# Interface swaps in a minibinder against a hemerythrin domain-containing protein

The target is a hemerythrin domain-containing protein from an unclassified Phycicoccus.

Target sequence: MTRKPEGSSVLCGLHPDDVVRVLVEQHDLLRGAFALVRESTGTARAQAFSDLAHLLTLHESLEEQVLRPVTVEIGEVDVARARLSEELRAQAVLARLMDLDADSDEFDLALGQLEASVLDHAGMEEAEELPAVLAAVDEDVRRELGRAVRMARTVSS

Starting minibinder sequence: PRDEGDNPFRQSAAGRREYIRKVGEGYRELPTKLAKRALIRVLVKYIQDNYSAATFQRLSGQIDEIVRLAAESRDFRDVDRRLAALLRELLRI

All structures and binding outcomes here are computed predictions, not experimental measurements.

## 1. Q11P, G15E, L34R and A38L

In the starting binder, loop residue Gln11 grazes target Val155, Ser156 and Ser157, while Gly15 in helix 1 has no stable partner. In helix 2, Leu34 brushes target Glu73, Val141 and Leu145, and Ala38 rests on target Val66.

The variant behaves as a compromised binder in the prediction. It has no reliable bound position, and the loss cannot be assigned to any one swap. The starting sequence remains the working design.

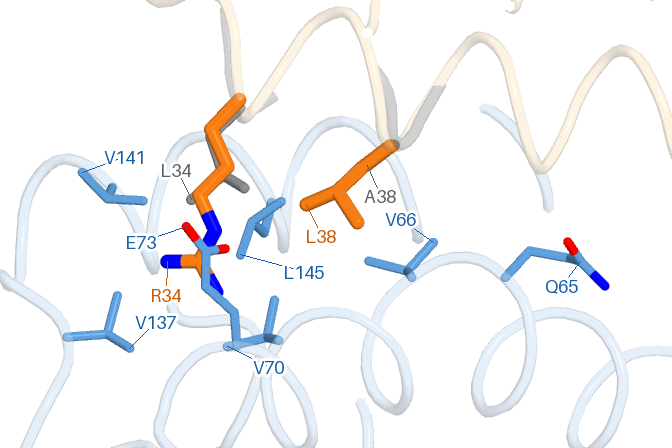
A38L and L34R overlaid on the starting pose near target Val66, Val141 and Leu145, with old side chains gray, new ones orange and target residues blue. Only one of the repeated predictions is pictured each time, with dashes for its possible hydrogen bonds; some don't hold up in repeat predictions, and the text doesn't count them.

## 2. R41E

Binder Arg41, in helix 2, hydrogen-bonds to the backbone of target Gln65 and lies against Pro69. With R41E, modelled binding drops, and Arg41 stays.

The model cannot place this variant with confidence. Glutamate cannot donate a hydrogen bond to a backbone carbonyl as arginine can, and it reverses the charge; either change could account for the loss.

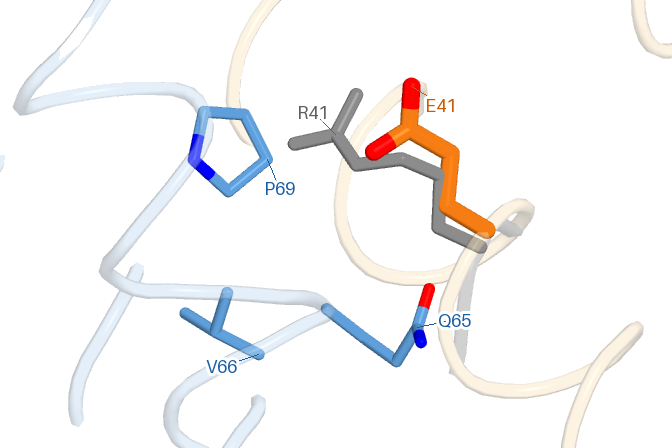
R41E overlaid on the starting pose, with target Gln65, Val66 and Pro69.

## 3. G26D

Gly26, in binder helix 1, only just reaches target Met151. With the working design as the baseline, G26D keeps predicted affinity about level and is not adopted.

Asp26 does settle against Met151, but a carboxylate probably gains little from a nonpolar partner.

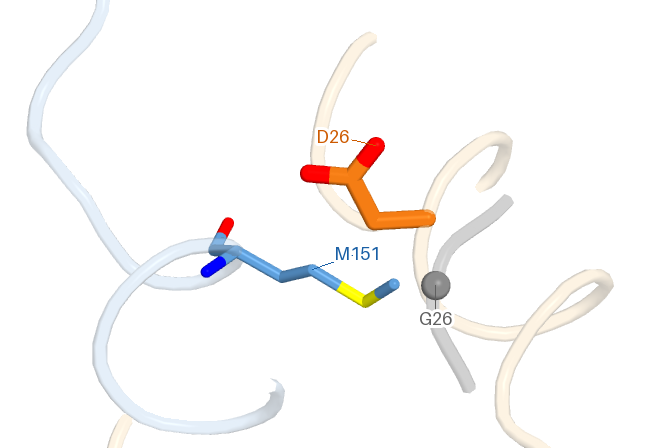
G26D beside target Met151.

## 4. L39H

The swap is L39H, at a helix 2 position that rests on target Ala148. The binder's predicted hold is neither tighter nor looser, so Leu39 stays.

His39 keeps the contact with Ala148, which suggests that the site tolerates a more polar side chain of similar size.

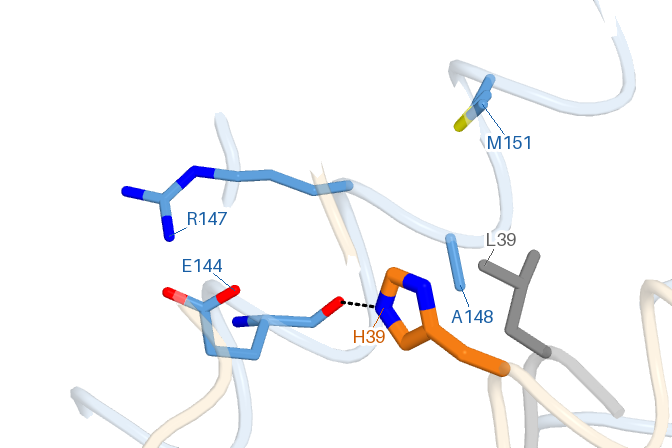
L39H with target Glu144, Arg147, Ala148 and Met151.

## 5. L34R

Binder Leu34, in helix 2, makes only glancing contact with target Glu73, Val141 and Leu145. Introducing L34R alone greatly raises predicted binding, and this variant becomes the working design.

Arg34 lies along target Val141 and Leu145 and forms a salt bridge with Glu144. Arginine probably suits this mixed patch because its hydrocarbon stem covers nonpolar surface while its charged tip reaches the acid. The loss in variant 1 therefore seems to involve the accompanying swaps.

The pose also shifts. Binder Tyr19 gains a hydrogen bond to the backbone of target Ala152, Leu30 meets target Arg147, and Leu39 moves from target Ala148 to Ala152. Binder Pro31 and Arg41 leave target Glu144 and Pro69, respectively.

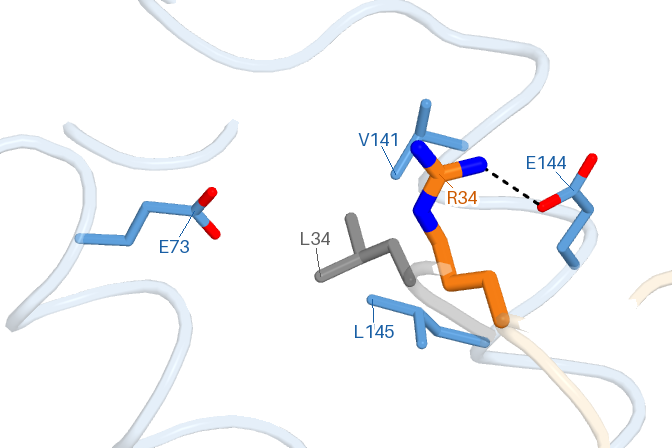
L34R with target Glu73, Val141, Glu144 and Leu145.

## 6. A35L

Ala35, in binder helix 2, sits against target Glu144. Variant A35L is predicted to behave as a severely compromised binder and is set aside.

No dependable complex emerges. One possibility is that a larger, wholly nonpolar side chain crowds the charged patch where binder Arg34 meets target Glu144, with no polar interaction to compensate.

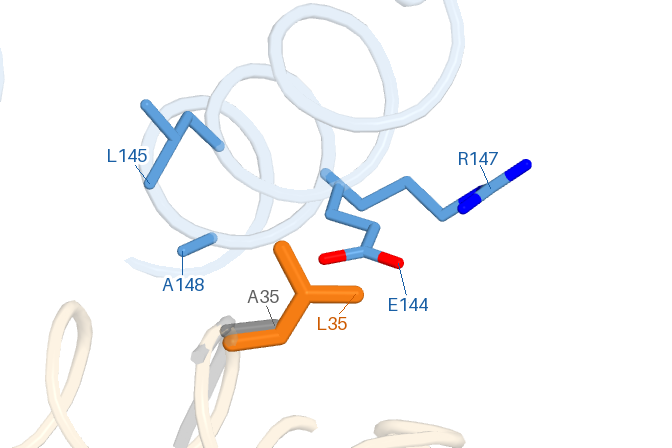
A35L overlaid on the working design's pose, with target Glu144, Leu145, Arg147 and Ala148.

## 7. F9V, K22T, R41N and K45Y

Binder loop residue Phe9 contacts target Ala53, Leu94, Ala95 and Met98, and its backbone hydrogen-bonds to His54. Lys22 in binder helix 1 grazes target Thr154 and Val155. In helix 2, Arg41 bonds to the backbone of target Gln65, and Lys45 leans on the same residue.

With these swaps, modelled binding drops sharply, and none is kept. The bound position is uncertain. Shortening residues 9 and 41 could weaken separate parts of the interface at once, although the variant isolates neither effect.

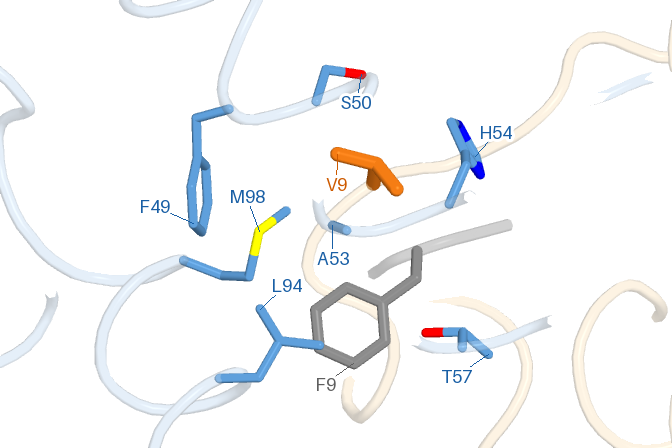
F9V overlaid on the working design's pose, with target Ala53, His54, Leu94 and Met98.

## 8. R10E, Q11R, Y19F and A38M

In the binder's loop, Arg10 brushes target His54 and Gln11 rests against it. Tyr19 in helix 1 contacts target Ala152 and Val155 and hydrogen-bonds to the Ala152 backbone, while Ala38 in helix 2 meets target Val66.

Relative to the working design, the swaps greatly lower predicted affinity and are discarded. The model offers no trustworthy arrangement to inspect. Phenylalanine lacks the tyrosine hydroxyl, and methionine may be too large beside target Val66, but the altered loop charges could also contribute.

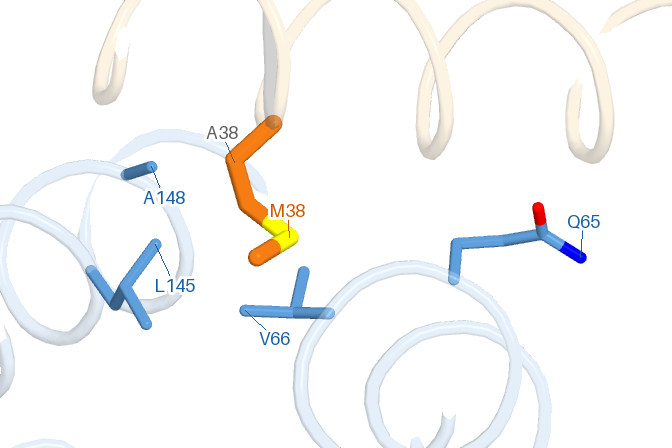
A38M overlaid on the working design's pose, with target Gln65, Val66, Leu145 and Ala148.

## 9. F9M, R34T, L39E and R41K

These swaps replace binder Phe9, on the target patch around Ala53 and Met98, and three helix 2 residues. Arg34 pairs with target Glu144, Leu39 covers target Ala152, and Arg41 bonds to the backbone of target Gln65.

The predicted hold is far looser, and the working design stands. The variant cannot be placed reliably. Threonine cannot reproduce the Arg34 salt bridge, and Glu39 would bring charge to a nonpolar contact, so both are plausible contributors.

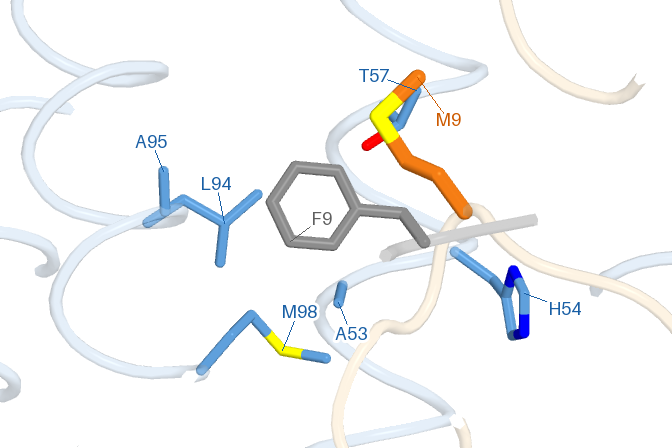
F9M overlaid on the working design's pose, with target Ala53, His54, Leu94 and Met98.

## 10. A35E

This swap returns to binder Ala35, the helix 2 residue against target Glu144. Introducing A35E leaves predicted binding essentially intact, and the working design is unchanged.

Glu35 contacts target Glu144 and Arg147 and forms a salt bridge with the latter, while binder Leu30 loses its contact with Arg147. The gain and loss may cancel. Since glutamate is tolerated where leucine is not, size alone does not seem to govern this position.

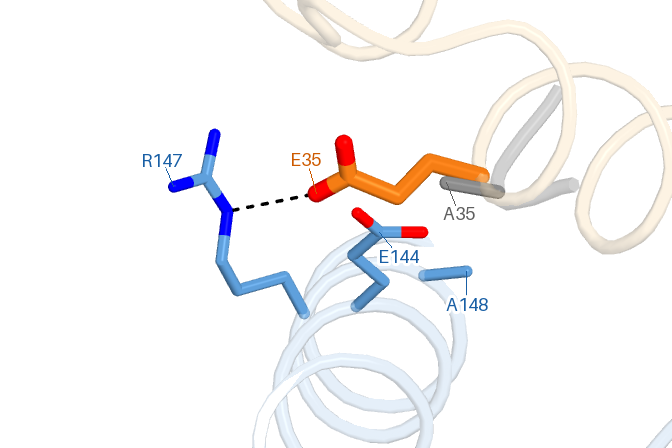
A35E with target Glu144, Arg147 and Ala148.

## 11. K22I

Binder Lys22, in helix 1, lightly touches target Thr154 and Val155. Variant K22I behaves as a much weaker binder in the model, so Lys22 stays.

No well-defined complex results, and the faint original contacts do not explain so large a loss. A stiff, branched, nonpolar side chain may suit the end of the target helix less well than a flexible, positive one.

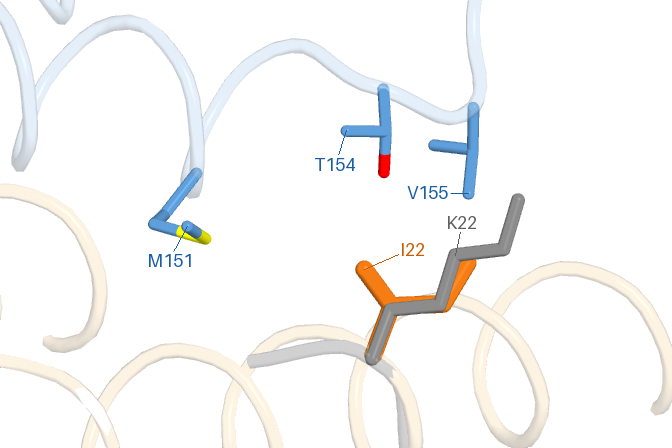
K22I overlaid on the working design's pose, with target Met151, Thr154 and Val155.

## 12. V23F

Val23, in binder helix 1, scarcely reaches target Met151. With V23F, modelled binding rises sharply, and the swap joins L34R in the working design.

Phe23 rests on target Val155, probably because the larger ring spans a gap to nonpolar surface that valine cannot. Binder Lys22 now also contacts Val155 and hydrogen-bonds to the backbone of target Thr154. Binder Tyr19 trades its interactions with target Ala152 for contact with Ser156, and binder Leu30 leaves target Arg147. The benefit may thus extend beyond the ring to its rearranged neighbors.

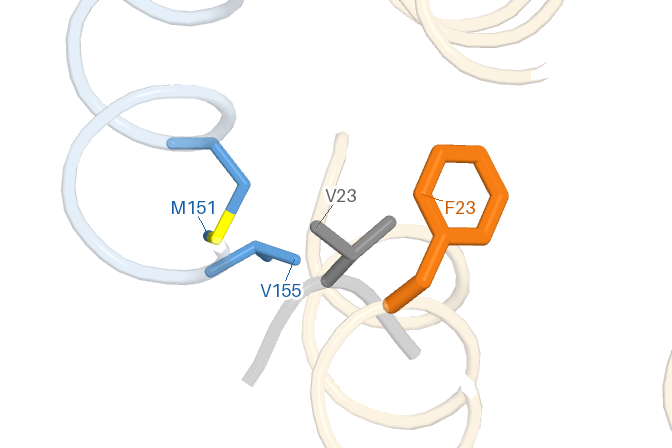
V23F with target Met151 and Val155.

## 13. F9G, Y19F, L30I and K45R

In the binder's loops, Phe9 covers target Ala53, Leu94 and Met98, and Leu30 skims target Arg147 and Met151. Tyr19 in helix 1 meets target Val155 and Ser156, and Lys45 in helix 2 meets target Gln65. Against the working design, the swaps greatly lower predicted affinity and are not kept.

Gly9 and Ile30 have no stable partners, whereas Phe19 keeps the tyrosine's contacts. Arg45 touches target Ser61 and Gln65 and forms a salt bridge with Glu64. Binder Leu39 and Arg41 regain target Ala148 and Pro69, respectively, but Phe23 slips from target Val155 to Met151, and Lys22 loses hydrogen bonds to the target backbone at Thr154 and Ser157. The losses at binder positions 9, 22 and 23 plausibly outweigh the additions, though no single swap can be blamed.

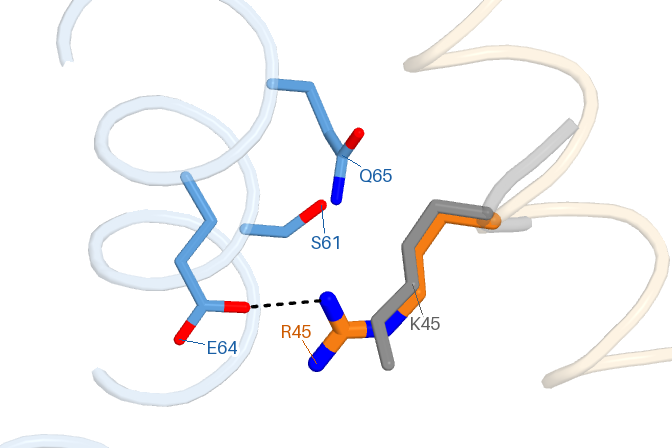
K45R with target Ser61, Glu64 and Gln65.

## 14. A35Y

The swap is A35Y, at a helix 2 alanine that now only grazes target Glu144 and Ala148. The binder's predicted hold is far looser, and the swap is rejected.

As with leucine, the model finds no convincing placement. Together, the two variants suggest that this charged patch accommodates bulky, uncharged side chains poorly.

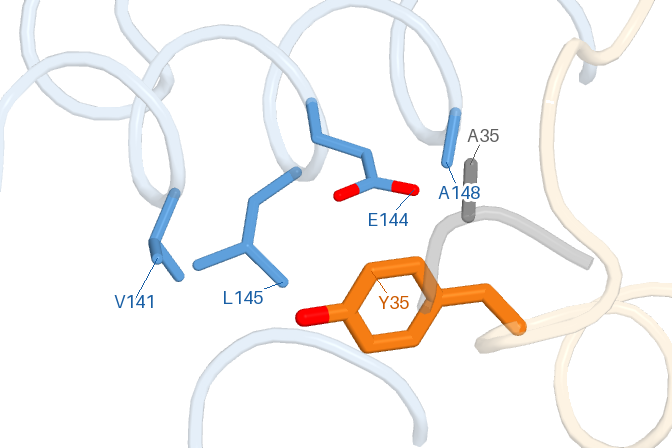
A35Y overlaid on the working design's pose, with target Val141, Glu144, Leu145 and Ala148.

## 15. D78E

Binder Asp78 lies in helix 4 and has no lasting contact with the target. Introducing D78E leaves predicted binding about where it is, and the working design stands.

Glu78 is likewise out of contact, and the swap preserves the charge, which probably explains the lack of effect.

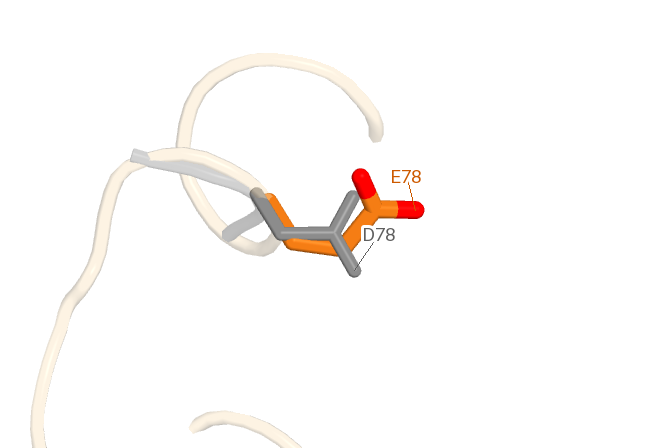
D78E, with no target residue near enough to be drawn.

## 16. F9L, E29Q, A35E and D78E

Binder loop residue Phe9 lies on target Ala53, Leu94 and Met98, and Glu29 in helix 1 lies on target Met151. Ala35 in helix 2 brushes target Glu144 and Ala148, while Asp78 in helix 4 is away from the interface. The variant behaves as an improved binder in the prediction, and all four swaps enter the working design.

Leu9 fits against target Ala53, Thr57 and Met98, and Gln29 stays on Met151. Glu35 contacts target Glu144 and forms a salt bridge with Arg147, while Glu78 remains unengaged. Binder Leu30 and Val42 gain contacts with target Met151 and Ala152, respectively, and binder Thr32 loses its hydrogen bond to target Glu144.

A35E and D78E are each about neutral alone, which points toward F9L, E29Q or a combined effect. However, the single A35E variant lacks Phe23, so the source of the gain is unresolved.

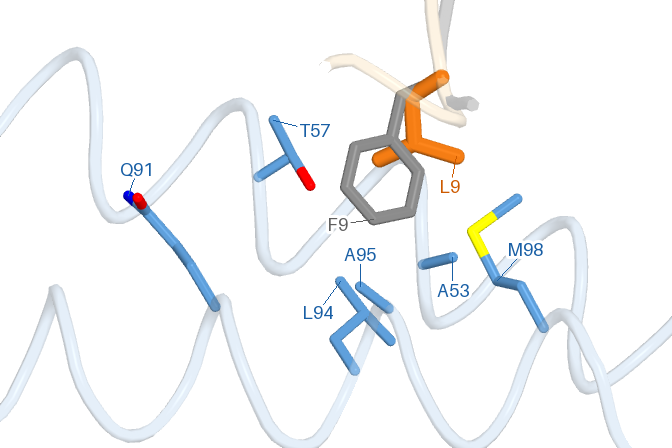
F9L with target Ala53, Thr57, Leu94 and Met98.

## 17. L9M

Binder loop residue Leu9 touches target Ala53, Thr57 and Met98. With L9M, modelled binding holds steady, and Leu9 is retained.

Met9 keeps target Ala53 and Met98 and exchanges Thr57 for His54. This patch appears to accept sizeable nonpolar side chains of different shapes.

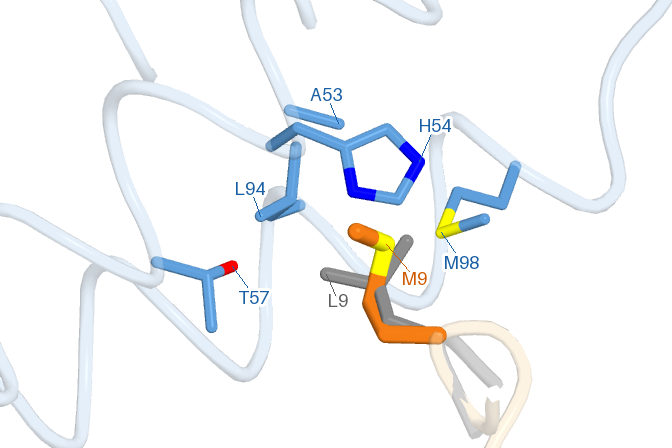
L9M with target Ala53, His54, Thr57 and Met98.

## The final design

The best design overall is variant 16, which carries F9L, V23F, E29Q, L34R, A35E and D78E. It is predicted to bind far better than the starting design, and its interface is modelled with confidence.

Final sequence: PRDEGDNPLRQSAAGRREYIRKFGEGYRQLPTKREKRALIRVLVKYIQDNYSAATFQRLSGQIDEIVRLAAESRDFREVDRRLAALLRELLRI

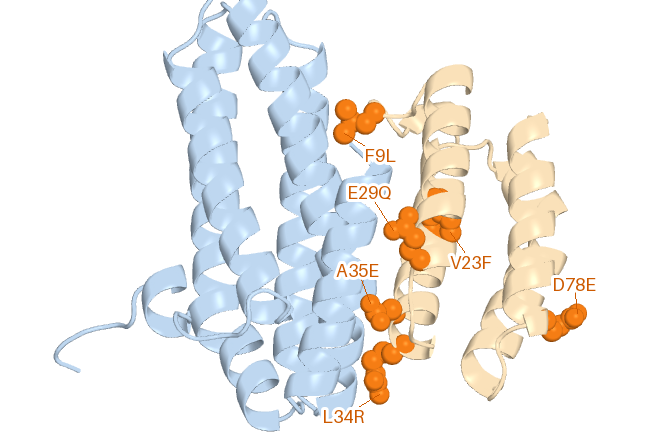
The final complex, with the target pale blue, the binder pale orange and side chains that differ from the start as orange spheres.

## What the predictions favor against this target

The clearest predicted gains lie along the target helix that runs through Val141 and Val155. At one end, the predictions favor arginine at binder position 34, covering target Val141 and Leu145 while pairing with Glu144. At the other, they favor a large nonpolar ring at position 23 against target Val155, supported by binder Tyr19 and by Lys22, which bonds to the target backbone. Between them, binder Gln29, Leu30, Leu39 and Val42 cover target Met151 and Ala152.

Elsewhere, the predictions favor keeping binder Arg41 as a hydrogen-bond donor to the backbone of target Gln65. Position 9 appears to need a sizeable nonpolar residue for target Ala53 and Met98, with leucine and methionine about equal. Position 35 accepts either a small alanine or a glutamate that pairs with target Arg147.

The swaps to avoid, in the model, are leucine or tyrosine at binder position 35, isoleucine at 22 and glutamate at 41. Enlarging Ala38 and cutting residue 9 down to valine or glycine are also suspect, although that evidence comes only from combined swaps. An added contact or salt bridge does not by itself ensure better predicted binding, particularly when existing contacts are lost in exchange.